Designing a nanobody against a TetR family regulator

The surface covered by this nanobody centres on one face of a helix, where alanines and a valine lie beside a glutamate and a glutamine, and extends over the following loop to the start of another helix. It belongs to a TetR family transcriptional regulator C-terminal domain-containing protein from Erwiniaceae. All structures and binding effects here are predictions from modelled interfaces, not measurements.

Target sequence: MCRFAPARQYHFRCPALSTLAARLAPLLWARQWVEIMAESARNPALQQTFIASDIAMRQGIAEIIAQGIVAGEFRHDINTDGMTIMLFALVDGLTGRKAINKDFSVEPDLPAFRDTLRRLLC

Starting nanobody sequence: EVQLVESGGGLVQPGGSLRLSCAASGYTSSILATGWYRQAPGKGREFVAAITAGGITNYADSVKGRFTISRDNSKNTVYLQMNSLRAEDTAVYYCAAVTSGPPTEIYWGQGTQVTVSS

The predicted pose of the binder on its target:
Amino acid sequence: MCRFAPARQYHFRCPALSTLAARLAPLLWARQWVEIMAESARNPALQQTFIASDIAMRQGIAEIIAQGIVAGEFRHDINTDGMTIMLFALVDGLTGRKAINKDFSVEPDLPAFRDTLRRLLC
Amino acid sequence: EVQLVESGGGLVQPGGSLRLSCAASGYTSSILATGWYRQAPGKGREFVAAITAGGITNYADSVKGRFTISRDNSKNTVYLQMNSLRAEDTAVYYCAAVTSGPPTEIYWGQGTQVTVSS
Repeated sequence: MCRFAPARQYHFRCPALSTLAARLAPLLWARQWVEIMAESARNPALQQTFIASDIAMRQGIAEIIAQGIVAGEFRHDINTDGMTIMLFALVDGLTGRKAINKDFSVEPDLPAFRDTLRRLLC
Repeated sequence: EVQLVESGGGLVQPGGSLRLSCAASGYTSSILATGWYRQAPGKGREFVAAITAGGITNYADSVKGRFTISRDNSKNTVYLQMNSLRAEDTAVYYCAAVTSGPPTEIYWGQGTQVTVSS
């Protein structure tokens, strides 16, 4: 379990959480993602490419979650497939809002985003 | 559905090297990540290293630079190469694997003893 101990100021890392955030961060800046999703919903030829990419990305995230579980950083009762789906839903929602609203600010290092991941996984 | 068998433990002098093996059998295609833990007498289990099915590695700070985790897909085996061994590395070493669900499961081996004489 990734513990927070503010009184001691120890710099123990949460490497699985950090790896997970780094893998999700590029999706937050994929400005074309909303366009790709909308076209894939309408175009059967693009749907298969999107589905294949989605499956590969979900596998990669599931492996990082499992690494956190095996390292004792994440709690053991996580459904890795279900959690992965929820994390992509979160990222897609943030990306969608950012694509429409230029003043919407979501940074990969935003404490709220990292804290949300921690609370879901730890 | 997954069984893990550790091997390669033994007695070694300080500064020496050992390579541990964790051989997986059963439904090994479900394994997402494999790791090593160790437990010294009178202490709790301590994380050592982990590797994902895709090859991403993670190490405890106490072993970085001395231990290397690796995998051989053809043998369903994960290795822990331990160099520059110290007395503090003396422990029973356990292999653990996390499998895809549902449900997500953690499987443990029975352990292999590593003893570093001081």

Numbering runs sequentially along each chain, with no antibody scheme. Each variant is made from, and compared with, the baseline, meaning the best design so far.

We begin with p.Leu32Glu + p.Ser100Gly. The binder's Leu32, in CDR1, rests against target Glu63, Ala66 and Thr80, while Ser100 in CDR3 only grazes Thr80. The pair is predicted to be severely damaging, and no reliable pose emerges. A carboxylate beside target Glu63 could be repelled, though the two changes cannot be separated.

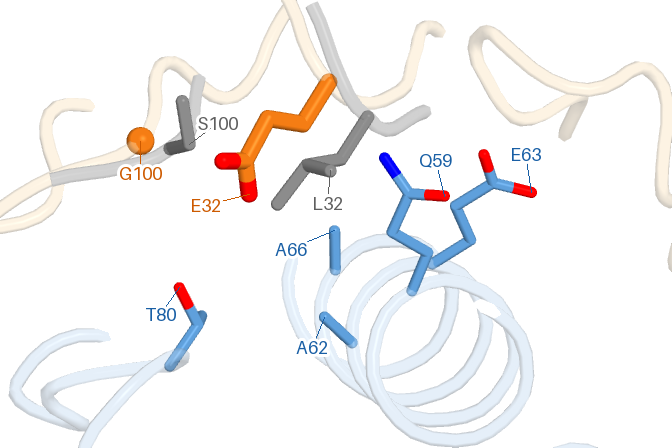
The p.Leu32Glu + p.Ser100Gly changes near target Glu63, Ala66 and Thr80, with old side chains gray, new ones orange and target residues blue. Throughout, dashed lines are the polar contacts of just the one model drawn; the discussion ignores those that don't recur across predictions.

In CDR2, p.Ile56Leu alters a residue whose backbone hydrogen-bonds to target Gln67. This is predicted to improve binding and becomes the baseline. Leu56 keeps the same bond, so the contacts do not explain the gain; moving the side-chain branch away from the backbone may suit the loop.

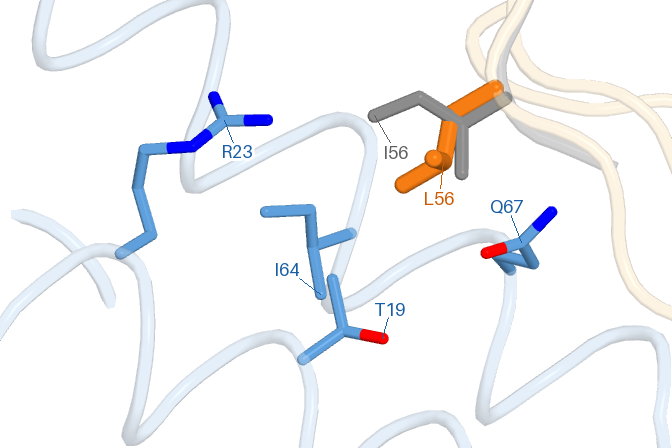
The p.Ile56Leu change beside target Thr19, Arg23, Ile64 and Gln67.

The change p.Ala33His replaces a CDR1 methyl group that sits against target Ala66 and Gln67. The variant ranks far lower, and its placement on the target is uncertain. An imidazole ring probably needs more room than the helix leaves.

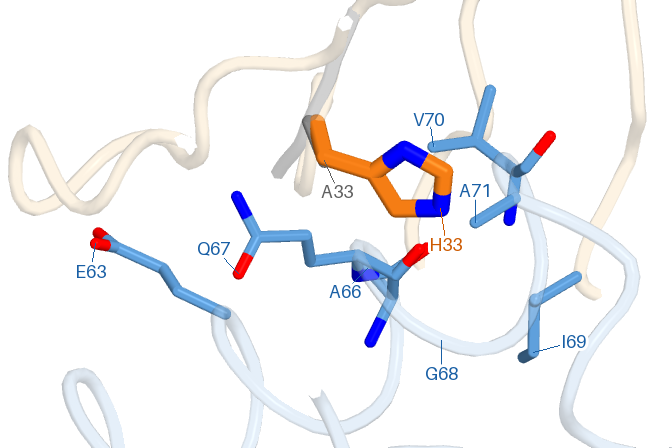
The p.Ala33His variant laid onto the baseline pose, by target Ala66, Gln67 and Val70.

Next comes p.Leu32Asn + p.Ile51Glu. In this baseline Leu32 touches target Ala62, Glu63, Ala66 and Thr80, and Ile51 in CDR2 just brushes Gln67. The variant is predicted to bind far worse, with no dependable pose. Both changes trade a hydrophobic side chain for a polar one, and either might be responsible.

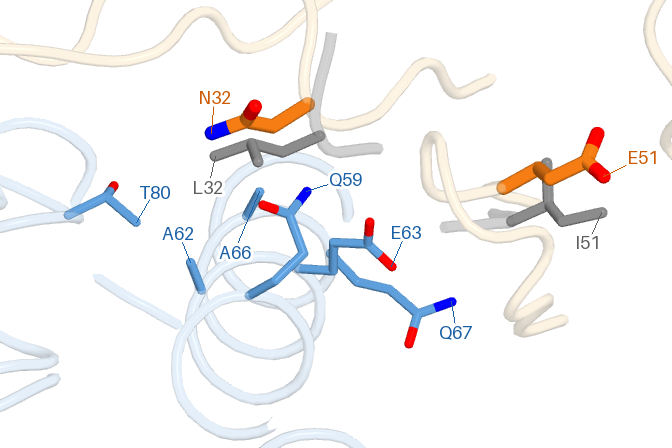
The p.Leu32Asn + p.Ile51Glu changes with target Ala62, Glu63, Ala66, Gln67 and Thr80.

Taken alone, p.Leu32Asn alters the same contact with target Ala62, Glu63, Ala66 and Thr80. It is predicted to impair binding severely, again leaving the pose unresolved. This change therefore suffices without the one at 51. Asparagine is near leucine in size but uncharged and polar, which suggests that this patch needs hydrophobic cover.

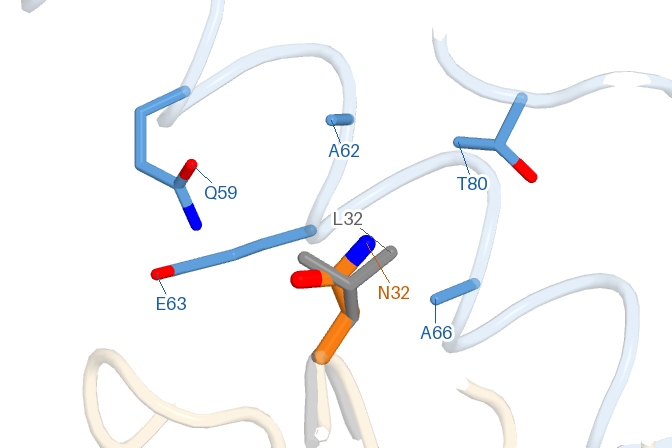
The p.Leu32Asn change facing target Ala62, Glu63, Ala66 and Thr80.

With p.Asn58Leu, the change falls on a CDR2 residue lying against target Pro15 and Gln67. It is predicted to be advantageous and joins Leu56 in the baseline. Leu58 has the same neighbours, but a nonpolar side chain plausibly suits the proline ring and the glutamine's methylenes better than an amide, which is costly to strip of water.

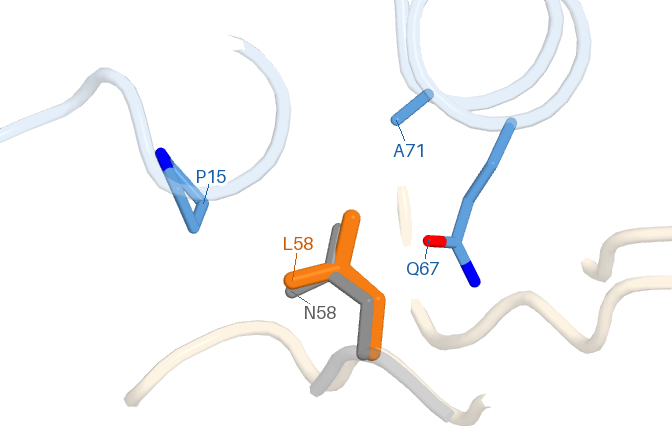
The p.Asn58Leu change among target Pro15, Gln67 and Ala71.

Within CDR1, p.Leu32Glu + p.Gly35Pro replaces the leucine over target Ala62, Glu63, Ala66 and Thr80, along with a glycine that scarcely reaches Val70. The variant ranks far lower and cannot be placed with confidence. Losing hydrophobic cover may again matter, but proline could also disrupt the binder's strand by removing a backbone NH.

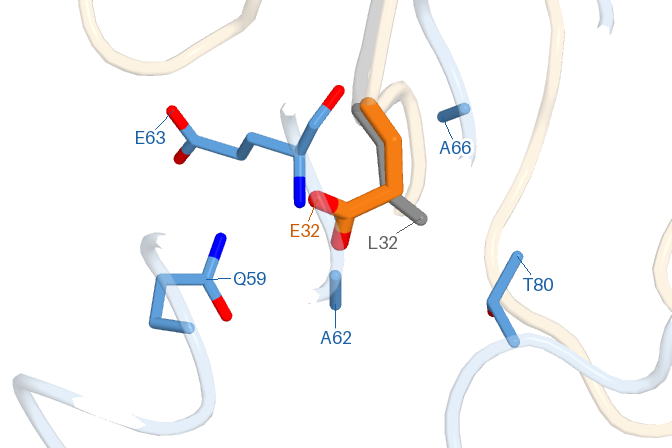
The p.Leu32Glu change, with the variant laid onto the baseline pose near target Ala62, Glu63, Ala66 and Thr80.

Consider p.Thr34Ser + p.Pro102Gly. Thr34 in CDR1 makes marginal contact with target Val70, and Pro102 in CDR3 has no consistent partner. The pair is predicted to bind better, and both changes enter the baseline. Ser34 still grazes Val70, and Gly102 lightly touches target Asn79. The binder's Gly101 gains a backbone hydrogen bond to target Asp81, while its Thr104 gives up packing and hydrogen bonds with target Thr80 and settles against Ile69. A more flexible CDR3 could explain the shift, although neither change is tested alone.

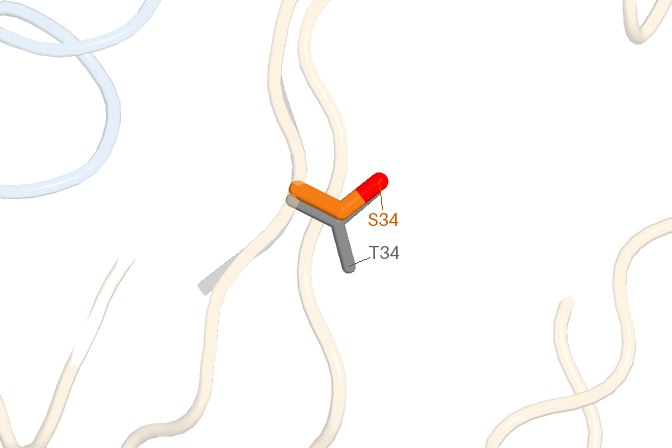
The p.Thr34Ser change, with no target residue close enough to be drawn.

The change p.Leu56Thr revisits the residue whose backbone bonds to target Gln67. It is predicted to impair binding, so leucine stays. The bond survives, leaving no contact difference to explain the loss. Threonine, like isoleucine, branches next to the backbone, a shape this position may disfavor.

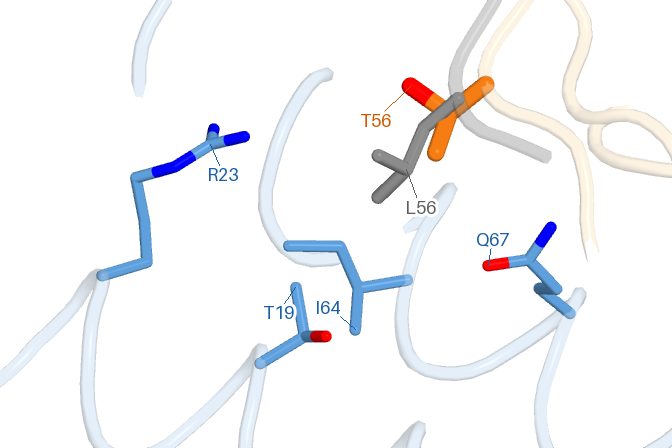
The p.Leu56Thr change beside target Thr19, Arg23, Ile64 and Gln67.

In CDR3, p.Thr104Asn replaces a residue that leans on target Ile69 and hydrogen-bonds to the backbone of Ile78. The change is predicted to be tolerated, ranking about level with the baseline, which keeps threonine. Asn104 loses both contacts and lies against target Thr80 instead, so this loop seems to have alternative resting places.

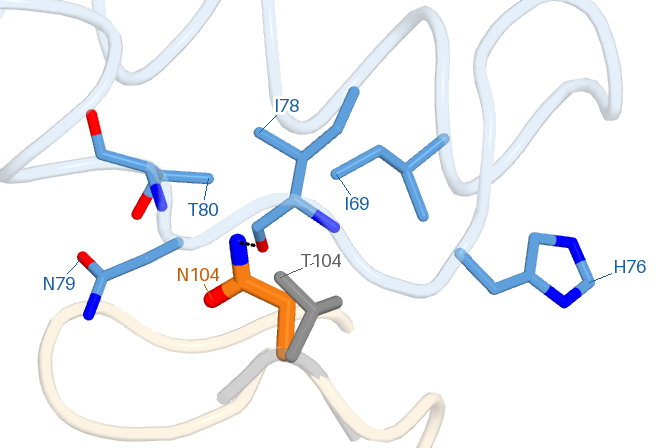
The p.Thr104Asn change with target Ile69, Ile78 and Thr80.

With p.Ala33Arg, a long, positive side chain replaces the methyl against target Ala66 and Gln67. The variant is predicted to bind far worse and has no trustworthy pose. Although target Glu63 is nearby, any attraction is probably outweighed by crowding, as suspected for histidine.

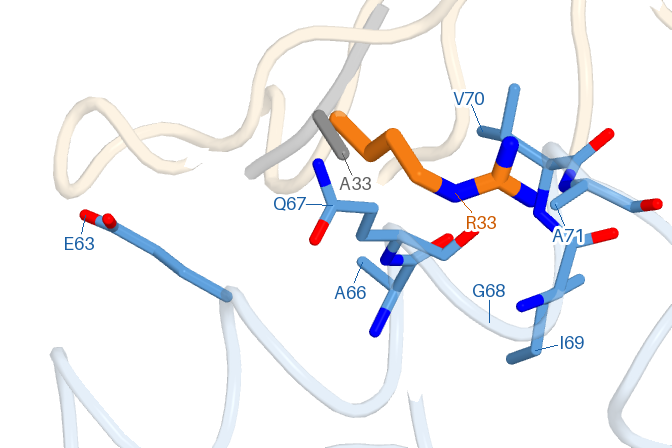
The p.Ala33Arg variant laid onto the baseline pose, by target Glu63, Ala66 and Gln67.

The pair p.Ala33Leu + p.Gly101Ala alters that same alanine, next to target Ala66 and Gln67, and the glycine whose backbone bonds to target Asp81. It is predicted to be severely damaging, with the binding geometry left uncertain. A size limit at 33 would fit histidine, arginine and leucine alike, though Ala101 may contribute here.

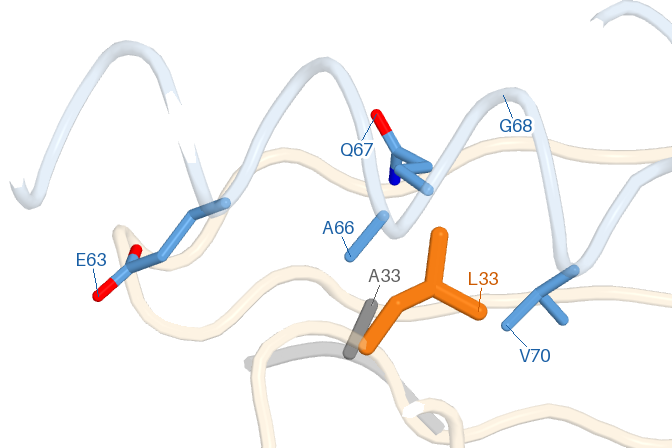
The p.Ala33Leu change, with the variant laid onto the baseline pose near target Ala66, Gln67 and Val70.

In p.Ile51Tyr, the residue replaced has only a glancing contact with target Gln67. The variant ranks far lower. Tyr51 finds no lasting partner, and the binder's Ala53 loses its contact with target Glu63. Ile51 likely supports CDR2 from within, a role that could be upset by either tyrosine or the earlier glutamate.

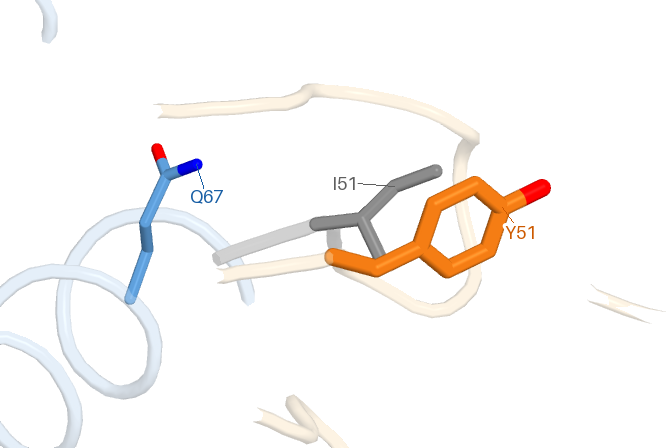
The p.Ile51Tyr change near target Gln67.

The variant p.Thr52Lys + p.Gly101Tyr replaces a CDR2 threonine nestled against target Glu63 and Gln67, plus the glycine bonded to Asp81. It is predicted to bind worse. The nanobody adopts a different pose, where Lys52 forms a salt bridge with target Glu73 and Tyr101 has no persistent contact. Either larger side chain might displace the binder, and the new charge pair apparently fails to compensate.

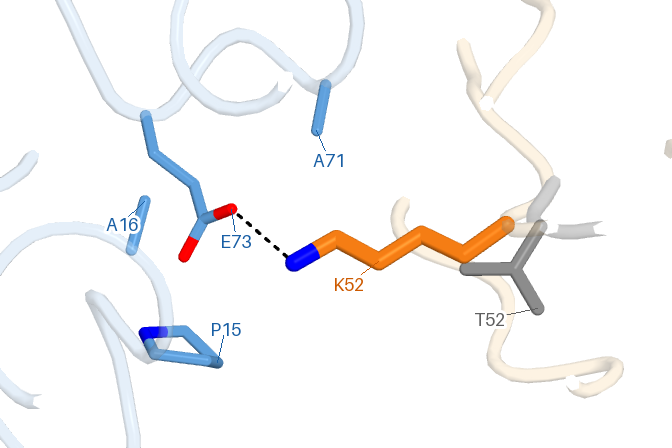
The p.Thr52Lys change, with the old binder laid onto the new pose near target Pro15, Ala71 and Glu73.

The change p.Leu32Phe puts an aromatic ring in place of the leucine spanning target Ala62, Glu63, Ala66 and Thr80. This is predicted to impair binding greatly. Phe32 retains Ala62 and Glu63 but loses Ala66 and Thr80, and the binder's Ala53 parts from target Glu63. Hydrophobicity alone seems insufficient: the patch appears to need leucine's shape too.

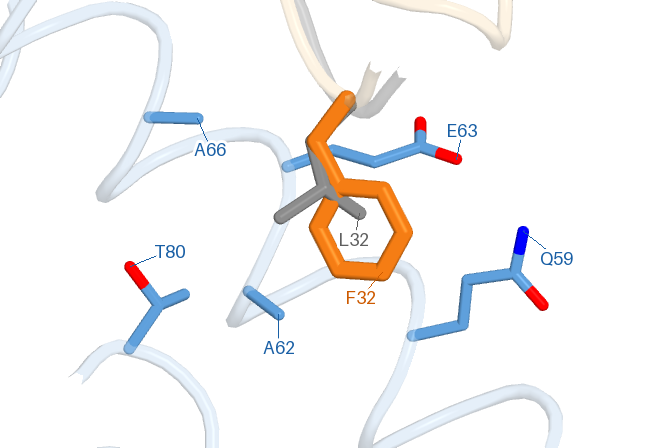
The p.Leu32Phe change facing target Ala62, Glu63, Ala66 and Thr80.

In CDR2, p.Gly54Tyr + p.Leu56Ile alters residues whose backbones hydrogen-bond to target Glu63 and Gln67, respectively. The variant ranks far lower. Both bonds persist and Tyr54 adds packing against Glu63, so the contacts do not account for the drop. Isoleucine already ranked below leucine at 56, and losing glycine may strain the turn, but their shares are unknown.

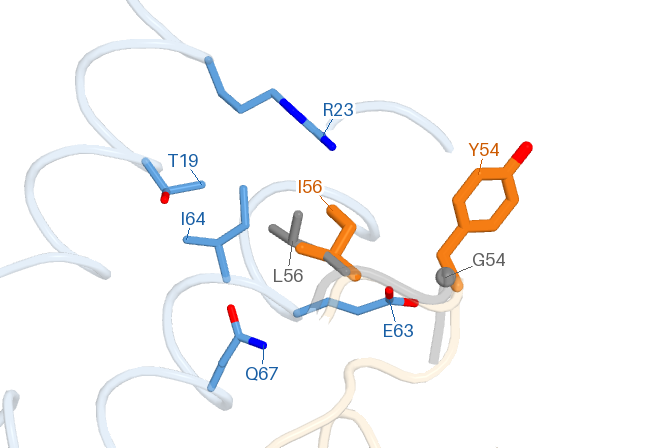
The p.Gly54Tyr + p.Leu56Ile changes with target Arg23, Glu63, Ile64 and Gln67.

The best design overall carries p.Thr34Ser + p.Ile56Leu + p.Asn58Leu + p.Pro102Gly. It is predicted to bind far better than the starting nanobody, and its interface is modelled with confidence.

Final nanobody sequence: EVQLVESGGGLVQPGGSLRLSCAASGYTSSILASGWYRQAPGKGREFVAAITAGGLTLYADSVKGRFTISRDNSKNTVYLQMNSLRAEDTAVYYCAAVTSGGPTEIYWGQGTQVTVSS

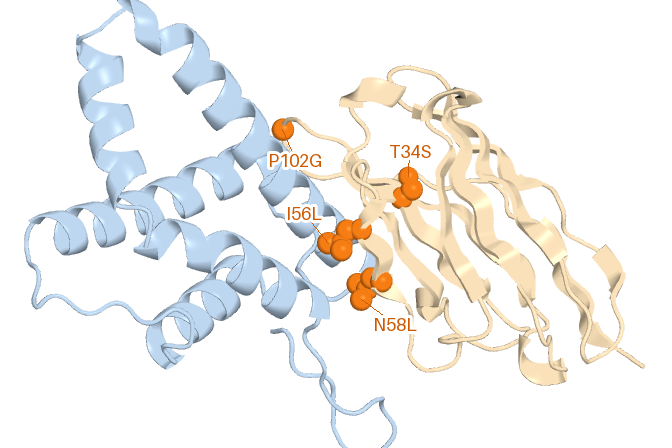
The whole final complex, with the target pale blue, the binder pale orange and side chains that differ from the start as orange spheres.

For this target, the predictions favor a close fit along the helix from Ala62 to Ala71. The binder needs leucine's nonpolar shape at 32 and a side chain as small as alanine at 33. In CDR2, the favored arrangement keeps Ile51, a compact Thr52, and Gly54 and Leu56 with backbone bonds to target Glu63 and Gln67, plus a hydrophobic Leu58 against target Pro15. In CDR3 it has glycines at 101 and 102, adopted alongside Ser34 in CDR1, while 104 accepts threonine or asparagine.

Other contacts go untested. The binder's framework Tyr37 hydrogen-bonds to the backbone of target Val70 and Gly72, its Phe47 covers target Ala71, and its Val98 and Ile106 flank target Ile69. Binder Lys64 also lies near the like-charged target Arg13.

The predictions argue against polar or aromatic residues at 32, extra bulk at 33 or 51, and threonine or isoleucine at 56. They also caution against judging a change by one new contact, since both an added salt bridge and added aromatic packing appear in variants predicted to bind worse.